# Changing a minibinder for an Enterovibrio nigricans LprI-like protein

The target is the lysozyme inhibitor LprI-like N-terminal domain-containing protein from Enterovibrio nigricans.

Target sequence: MRMSWLVLFMGSLSSFAAIGVEKSTLLECYKTNETHVEVTACLDNHLSVAESSLQDTQSKLSDRMSELDNISSHGHAAVSANQAFEEFSVWRDKQCKLVEATFASGSGSGQAYLNCMIDVTNEQISRLNHLMGNKE

Starting binder sequence: SPNLSPEEREELRKILRIIPKIQWISIKALIKILNEVEEEIERNHHHHNEYQRQLEQERRALITIILAIIFARMFDVSVLDDL

The predicted pose of the binder on its target:
Amino acid sequence: MRMSWLVLFMGSLSSFAAIGVEKSTLLECYKTNETHVEVTACLDNHLSVAESSLQDTQSKLSDRMSELDNISSHGHAAVSANQAFEEFSVWRDKQCKLVEATFASGSGSGQAYLNCMIDVTNEQISRLNHLMGNKE
Amino acid sequence: SPNLSPEEREELRKILRIIPKIQWISIKALIKILNEVEEEIERNHHHHNEYQRQLEQERRALITIILAIIFARMFDVSVLDDL
């Protein structure tokens, strides 16, 4: 039990060093805010913006898949897209809860959850734009 | 991990006890230094020289240290009492 969370802690530090150094929303929120509460609010706002952008991108993709289904006699693209959007939402929550858990549920670990949610959401927006042939 | 000697376990405890000490470092002072480095990078960005590369390395090191402190503050050190 104890060795498992030690490994997860060291893995979390390695992951952040490899991924977040150049484009960290968490760092940006700490640059512009003084208190833990203000930083959390900054992260909440960034997540809200990212989720709005994801919803817009998903709606555009769903519309294109509906148009494709109207052309095709075997149209299942819109159903497939909507199923993928739902499964992504579930997976994202579980993934970022796992990241939060690597901090042994310490105070402030909620900022790790929010930062994970922002990063994963922005990565998904990029993936969906690529499917539509959009430049990011 | 089940095969760790008592001496190896004690070394792990010493390492983990550093986490609370890292939490006390003022990230505000480090962010001020980071801002100064980033301003110098912007002033020098046209030159593409060894000084620019050194500044960018310093920026990355500062960001890594600051993020390490931020994440150390998130860690619940009370779990160490059970080791």

Every structure and outcome here is a computed prediction, not a laboratory measurement.

## Step 1: E to Q at position 8

Binder E8, in the first helix, has no lasting contact with the target. With Q in its place, predicted binding is about level with the starting design. Q8 makes no lasting contact either, so the charge here probably matters little. The start remains the working design.

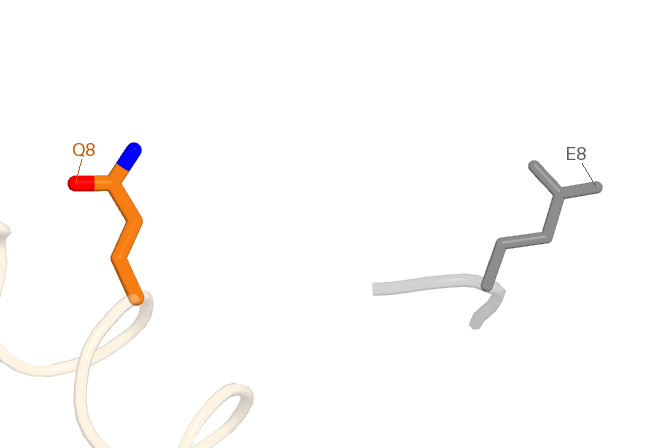
E to Q at position 8, with the old binder overlaid on the new pose and no target residue near enough to draw; in close-ups, old side chains are gray, new ones orange and target residues blue. Here and below, any dashes link polar atoms that lie close in one sampled model; the discussion ignores those that don't recur across predictions.

## Step 2: I to A at position 27

Binder I27, also in the first helix, rests against target Y30. The A variant's modelled grip on the target loosens, and it has no reliable placement. A lone methyl group is probably too small to cover the tyrosine ring as isoleucine does. The change is dropped.

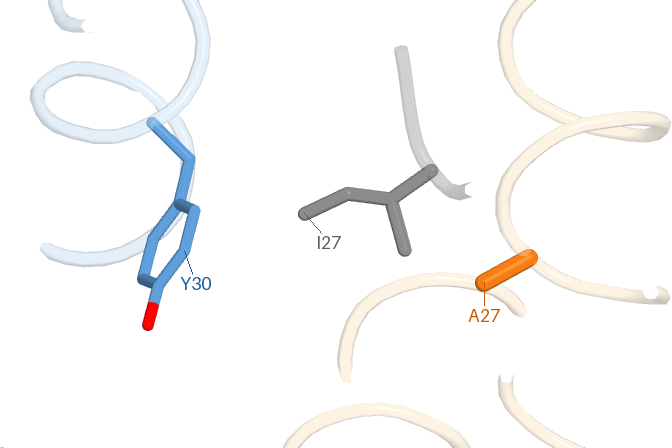
I to A at position 27 beside target Y30, with the variant overlaid on the earlier pose.

## Step 3: M to I at position 74

Binder M74, in the second helix, nestles among target L26, F103, G108, Q111 and A112. The I variant is predicted to underperform the working design. How it sits on the target is uncertain. Both residues are hydrophobic, but isoleucine branches near the backbone and may be unable to reach into a space that suits slender, flexible methionine. M74 stays.

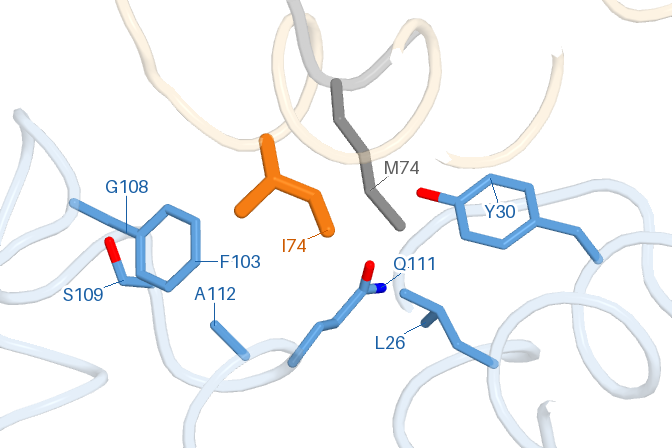
M to I at position 74 among target L26, Y30, F103, G108, S109, Q111 and A112.

## Step 4: E to D at position 38

Binder E38, in the first helix, forms a salt bridge with target K31. With D here, affinity is expected to decrease. No dependable binding arrangement emerges. Aspartate keeps the negative charge but is one carbon shorter, which suggests that the bridge needs reach as well as charge. E38 is kept.

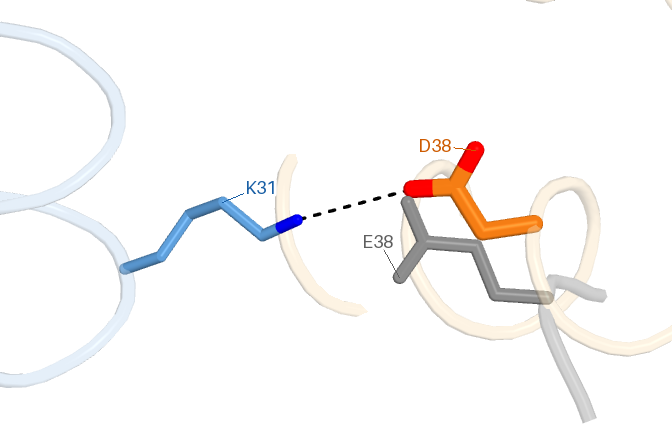
E to D at position 38 beside target K31.

## Step 5: L to V at position 12

Binder L12, in the first helix, makes no persistent contact with the target. Shortening it to V leaves computed binding roughly flat. V12 also stays clear, although the pose shifts: binder I65 meets target M10, while binder F75 leaves target F9. That gain and loss may offset each other. The change is not carried forward.

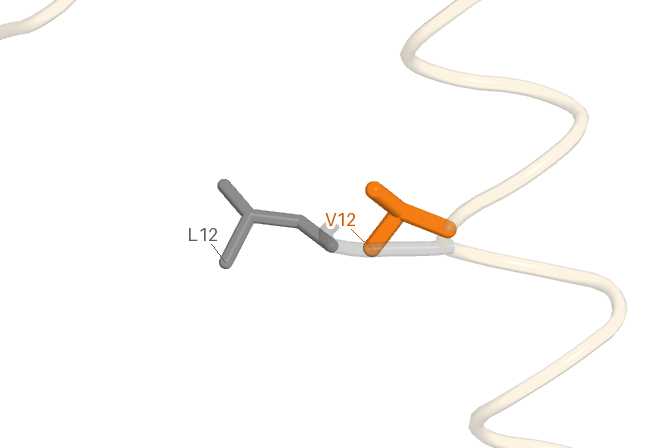
L to V at position 12, with the old binder overlaid on the new pose and no target residue near enough to draw.

## Step 6: R to Y at position 73

Binder R73, in the second helix, only grazes target S107. The Y variant's predicted grip tightens greatly.

Y73 lies against target Y30 and H36 and forms a hydrogen bond to H36. The pose shifts too, bringing binder W24 against target Y30, E34 and T35. Binder K28 loses its salt bridge to target E34, and binder F75 leaves target F9. Tyrosine probably suits this site because it offers both a flat ring for aromatic neighbours and a hydroxyl for the histidine. The new W24 contacts may supply part of the gain. This variant becomes the working design.

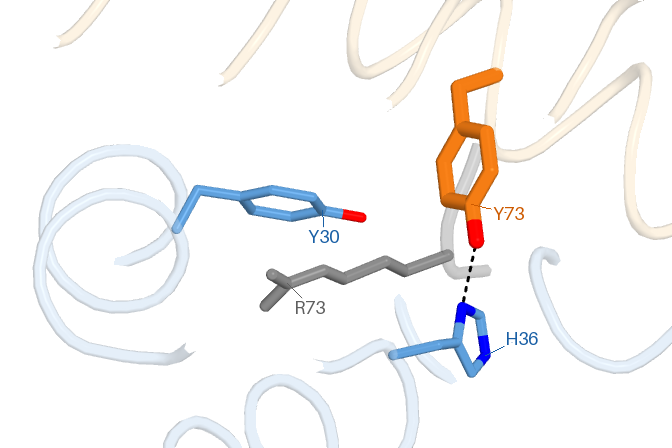
R to Y at position 73 beside target Y30 and H36, with the old binder overlaid on the new pose.

## Step 7: D to N at position 76

Binder D76, in the second helix, touched target A104 and G106 at the start but has no lasting contact in the working design. The N variant is predicted to outperform that design.

N76 has no lasting contact either. The gains appear further along the binder: D81 settles against target G106, and D82 forms hydrogen bonds to the backbone and side chain of target S105. Removing a negative charge near these aspartates may help this stretch settle against the target's loop, though the contacts do not establish the cause. N76 joins Y73 in the working design.

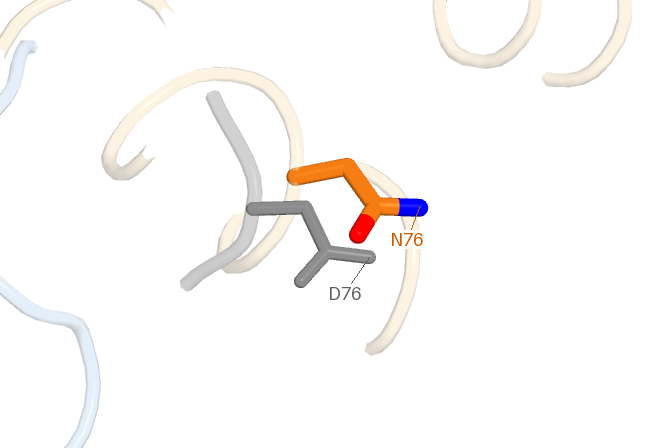
D to N at position 76, with no target residue near enough to draw.

## Step 8: N to I at position 35

Binder N35, in the first helix, just brushes target K31. With I here, affinity is expected to fall sharply, and the binder cannot be placed reliably. Such a faint contact does not explain so large a loss. One possibility is that a branched, nonpolar group fits poorly beside the charged end of the lysine. N35 is retained.

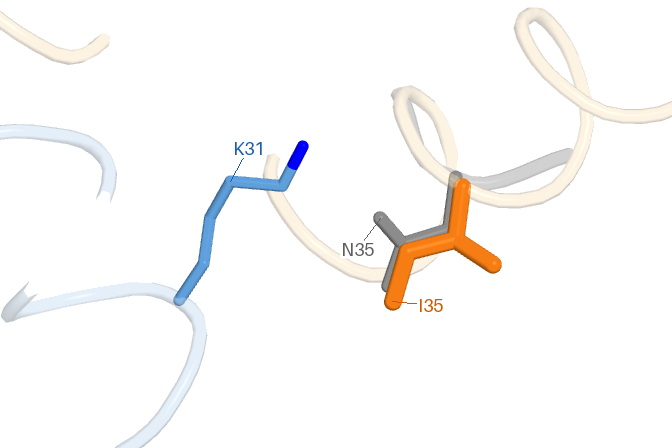
N to I at position 35 beside target K31, with the variant overlaid on the earlier pose.

## Step 9: M to F at position 74

In the working design, binder M74 touches target L26, F103, G108 and Q111. With F in its place, predicted binding drops steeply. The variant finds no convincing position on the target. Since both a rigid ring and the branched isoleucine of step 3 lose ground, this site seems to need methionine's narrow, adaptable shape as well as its hydrophobicity. M74 stays.

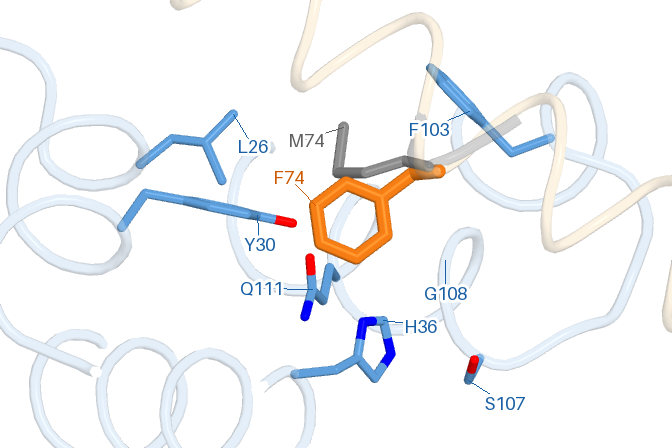
M to F at position 74 among target L26, Y30, H36, F103, S107, G108 and Q111, with the variant overlaid on the earlier pose.

## Step 10: I to L at position 31

Binder I31, in the first helix, leans on target Y30 and K31. The L variant's modelled grip loosens. L31 touches the same residues, and binder I66 even gains a contact with target L27, so the contacts do not account for the loss. Moving the side chain's branch point may make the fit less snug. The working design keeps I31.

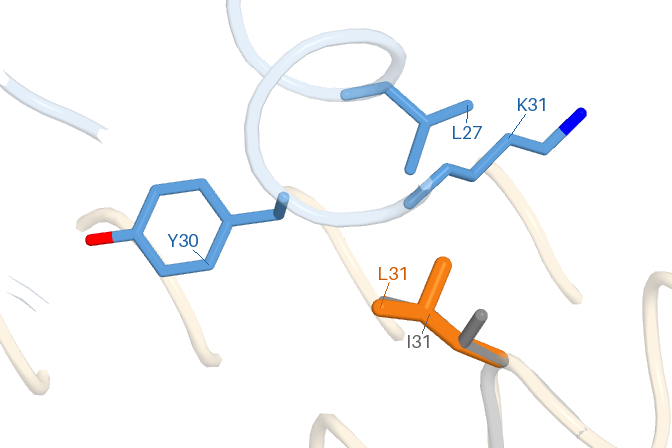
I to L at position 31 beside target L27, Y30 and K31, with the old binder overlaid on the new pose.

## Step 11: S to I at position 78

Binder S78, in the second helix, forms hydrogen bonds to the backbone of target F103, G108 and S109 and sits against target G106. The I variant is predicted to fall far short of the working design. Its placement is unresolved. Isoleucine has no hydroxyl to make those bonds, and its bulk probably crowds a loop that little serine can approach closely. The change is discarded.

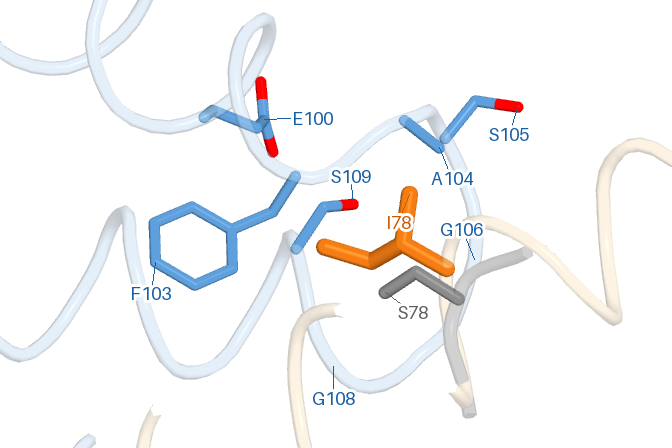
S to I at position 78 among target E100, F103, A104, S105, G106, G108 and S109, with the variant overlaid on the earlier pose.

## Step 12: R to H at position 59

Binder R59, in the second helix, formed a salt bridge with target E22 at the start and now makes only glancing contact with it. With H here, affinity is expected to decrease greatly. No trustworthy pose results. Histidine is shorter and mostly neutral, so it may forfeit an attraction to the glutamate that acts even without close contact. R59 remains.

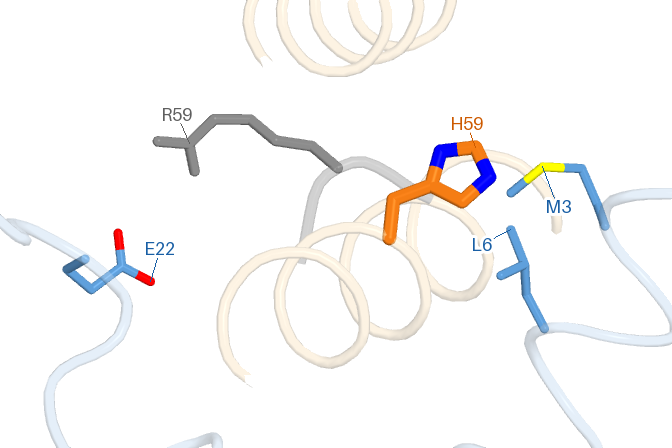
R to H at position 59 near target M3, L6 and E22, with the variant overlaid on the earlier pose.

## Step 13: W to K at position 24

Binder W24, in the first helix, spreads across target Y30, E34, T35 and H36. Changing it to K brings predicted binding down.

K24 makes a hydrogen bond to the backbone of target E34. Binder K28 regains its salt bridge to that glutamate but loses hydrogen bonds to the backbone of target Y30 and N33, and binder Y73 loses its bond to target H36. A thin lysine chain probably cannot replace the broad tryptophan ring, which may also steady its neighbours. W24 is kept.

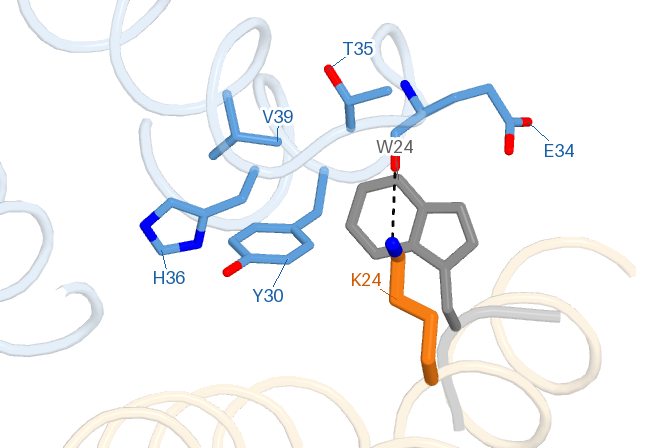
W to K at position 24 beside target Y30, E34, T35, H36 and V39.

## Step 14: E to N at position 38

Binder E38 still has its salt bridge to target K31. The N variant's computed grip loosens.

N38 only skims the lysine. Binder I31, I66 and I70 gain contacts with target L27, while binder S78 loses contact with target G106 and binder D82 loses its bond to the backbone of target S105. Asparagine is neutral and, like the aspartate of step 4, shorter than glutamate. Together, the results suggest that this position needs a negative charge held far enough out. E38 stays.

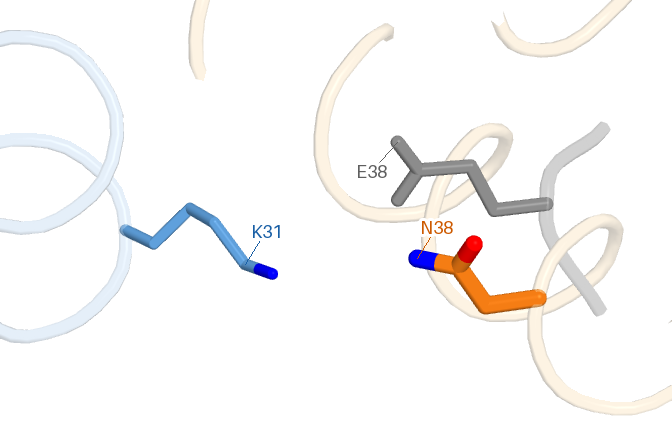
E to N at position 38 beside target K31.

## Step 15: R to S at position 59

Binder R59 lies at the edge of contact with target E22. The S variant is predicted to underperform the working design by a wide margin, and its position on the target is unclear. Serine, like histidine, lacks arginine's length and dependable positive charge. Those may be what matter here, although the faint contact alone does not explain either loss. The change is dropped.

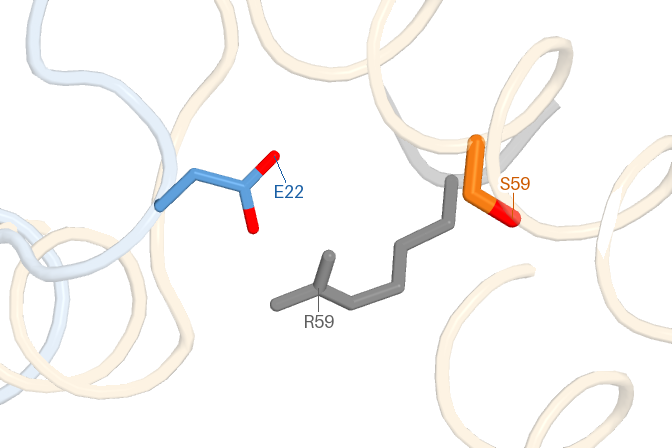
S in place of R at position 59 near target E22, with the variant overlaid on the earlier pose.

## Step 16: I to L at position 27

Binder I27 now touches target Y30 only lightly. With L here, affinity is expected to stay about the same. L27 rests more fully on that tyrosine, while binder W24 loses contact with target H36. Alongside the alanine result on the starting design, this suggests that hydrophobic bulk matters more here than exact branching. The working design keeps I27.

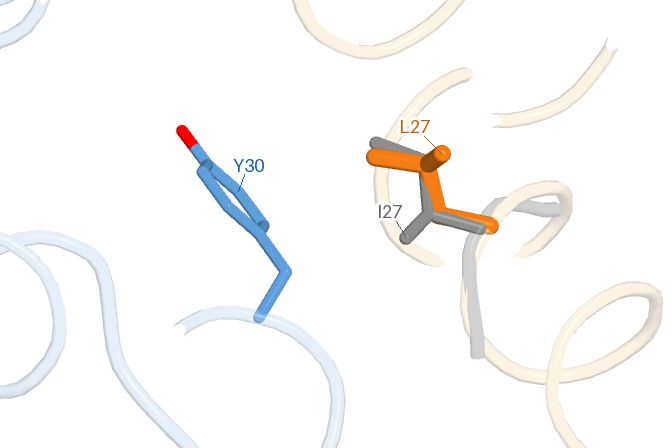
I to L at position 27 beside target Y30, with the old binder overlaid on the new pose.

## Step 17: L to K at position 34

Binder L34, in the first helix, lay against target L27 and K31 at the start and now only brushes them. With K here, predicted binding falls sharply. The variant has no well-defined place on the target. The new positive charge may repel target K31 and sit poorly beside nonpolar target L27. L34 is retained.

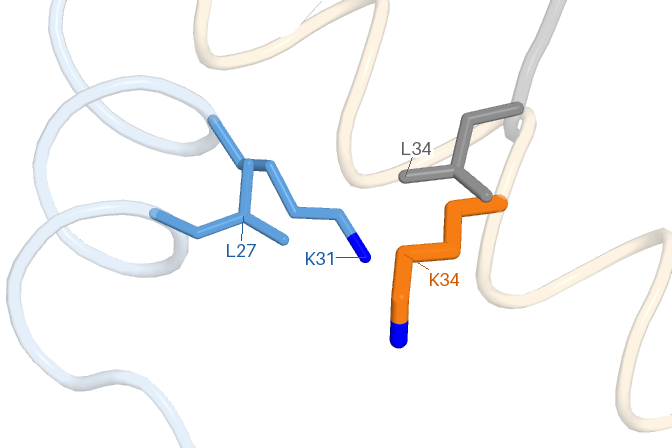
L to K at position 34 beside target L27 and K31, with the variant overlaid on the earlier pose.

## The final design

The best design is the one from step 7, carrying R to Y at position 73 and D to N at position 76. It is predicted to bind far better than the start, with a confidently modelled interface.

Final binder sequence: SPNLSPEEREELRKILRIIPKIQWISIKALIKILNEVEEEIERNHHHHNEYQRQLEQERRALITIILAIIFAYMFNVSVLDDL

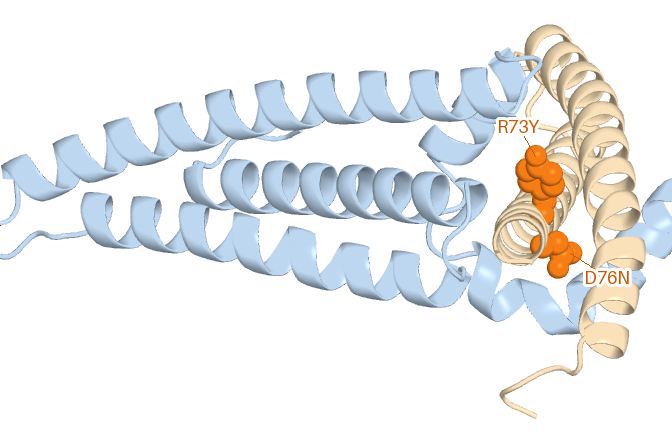
The whole final complex, with the target in pale blue, the binder in pale orange and side chains that differ from the start as orange spheres.

## What this target wants from a binder

Around target Y30 and H36, the predictions favor aromatic side chains: binder W24 for broad coverage and Y73 for ring contact and a hydrogen bond. Nearby, they prefer I to L at binder position 31 and accept either at position 27.

Against target L26 and F103, they favor flexible M at binder position 74 over branched I or bulky F. Binder I70, F71 and F75 extend this hydrophobic patch, and I63 and L67 cover target L27, though none of these is varied here.

At the target loop around S105 and G106, the predictions favor small, polar S at binder position 78, supported by D81 and D82. Neutral N does better than D at position 76, apparently indirectly.

They also favor long, complementary charges, with binder E38 facing target K31 and binder R59 near target E22. Shorter residues at either position are best avoided, as are K at binder positions 24 and 34, A at 27, and I at 35 and 78. Even a residue that hardly touches the target can be costly to replace, as the predictions for binder positions 34, 35 and 59 show.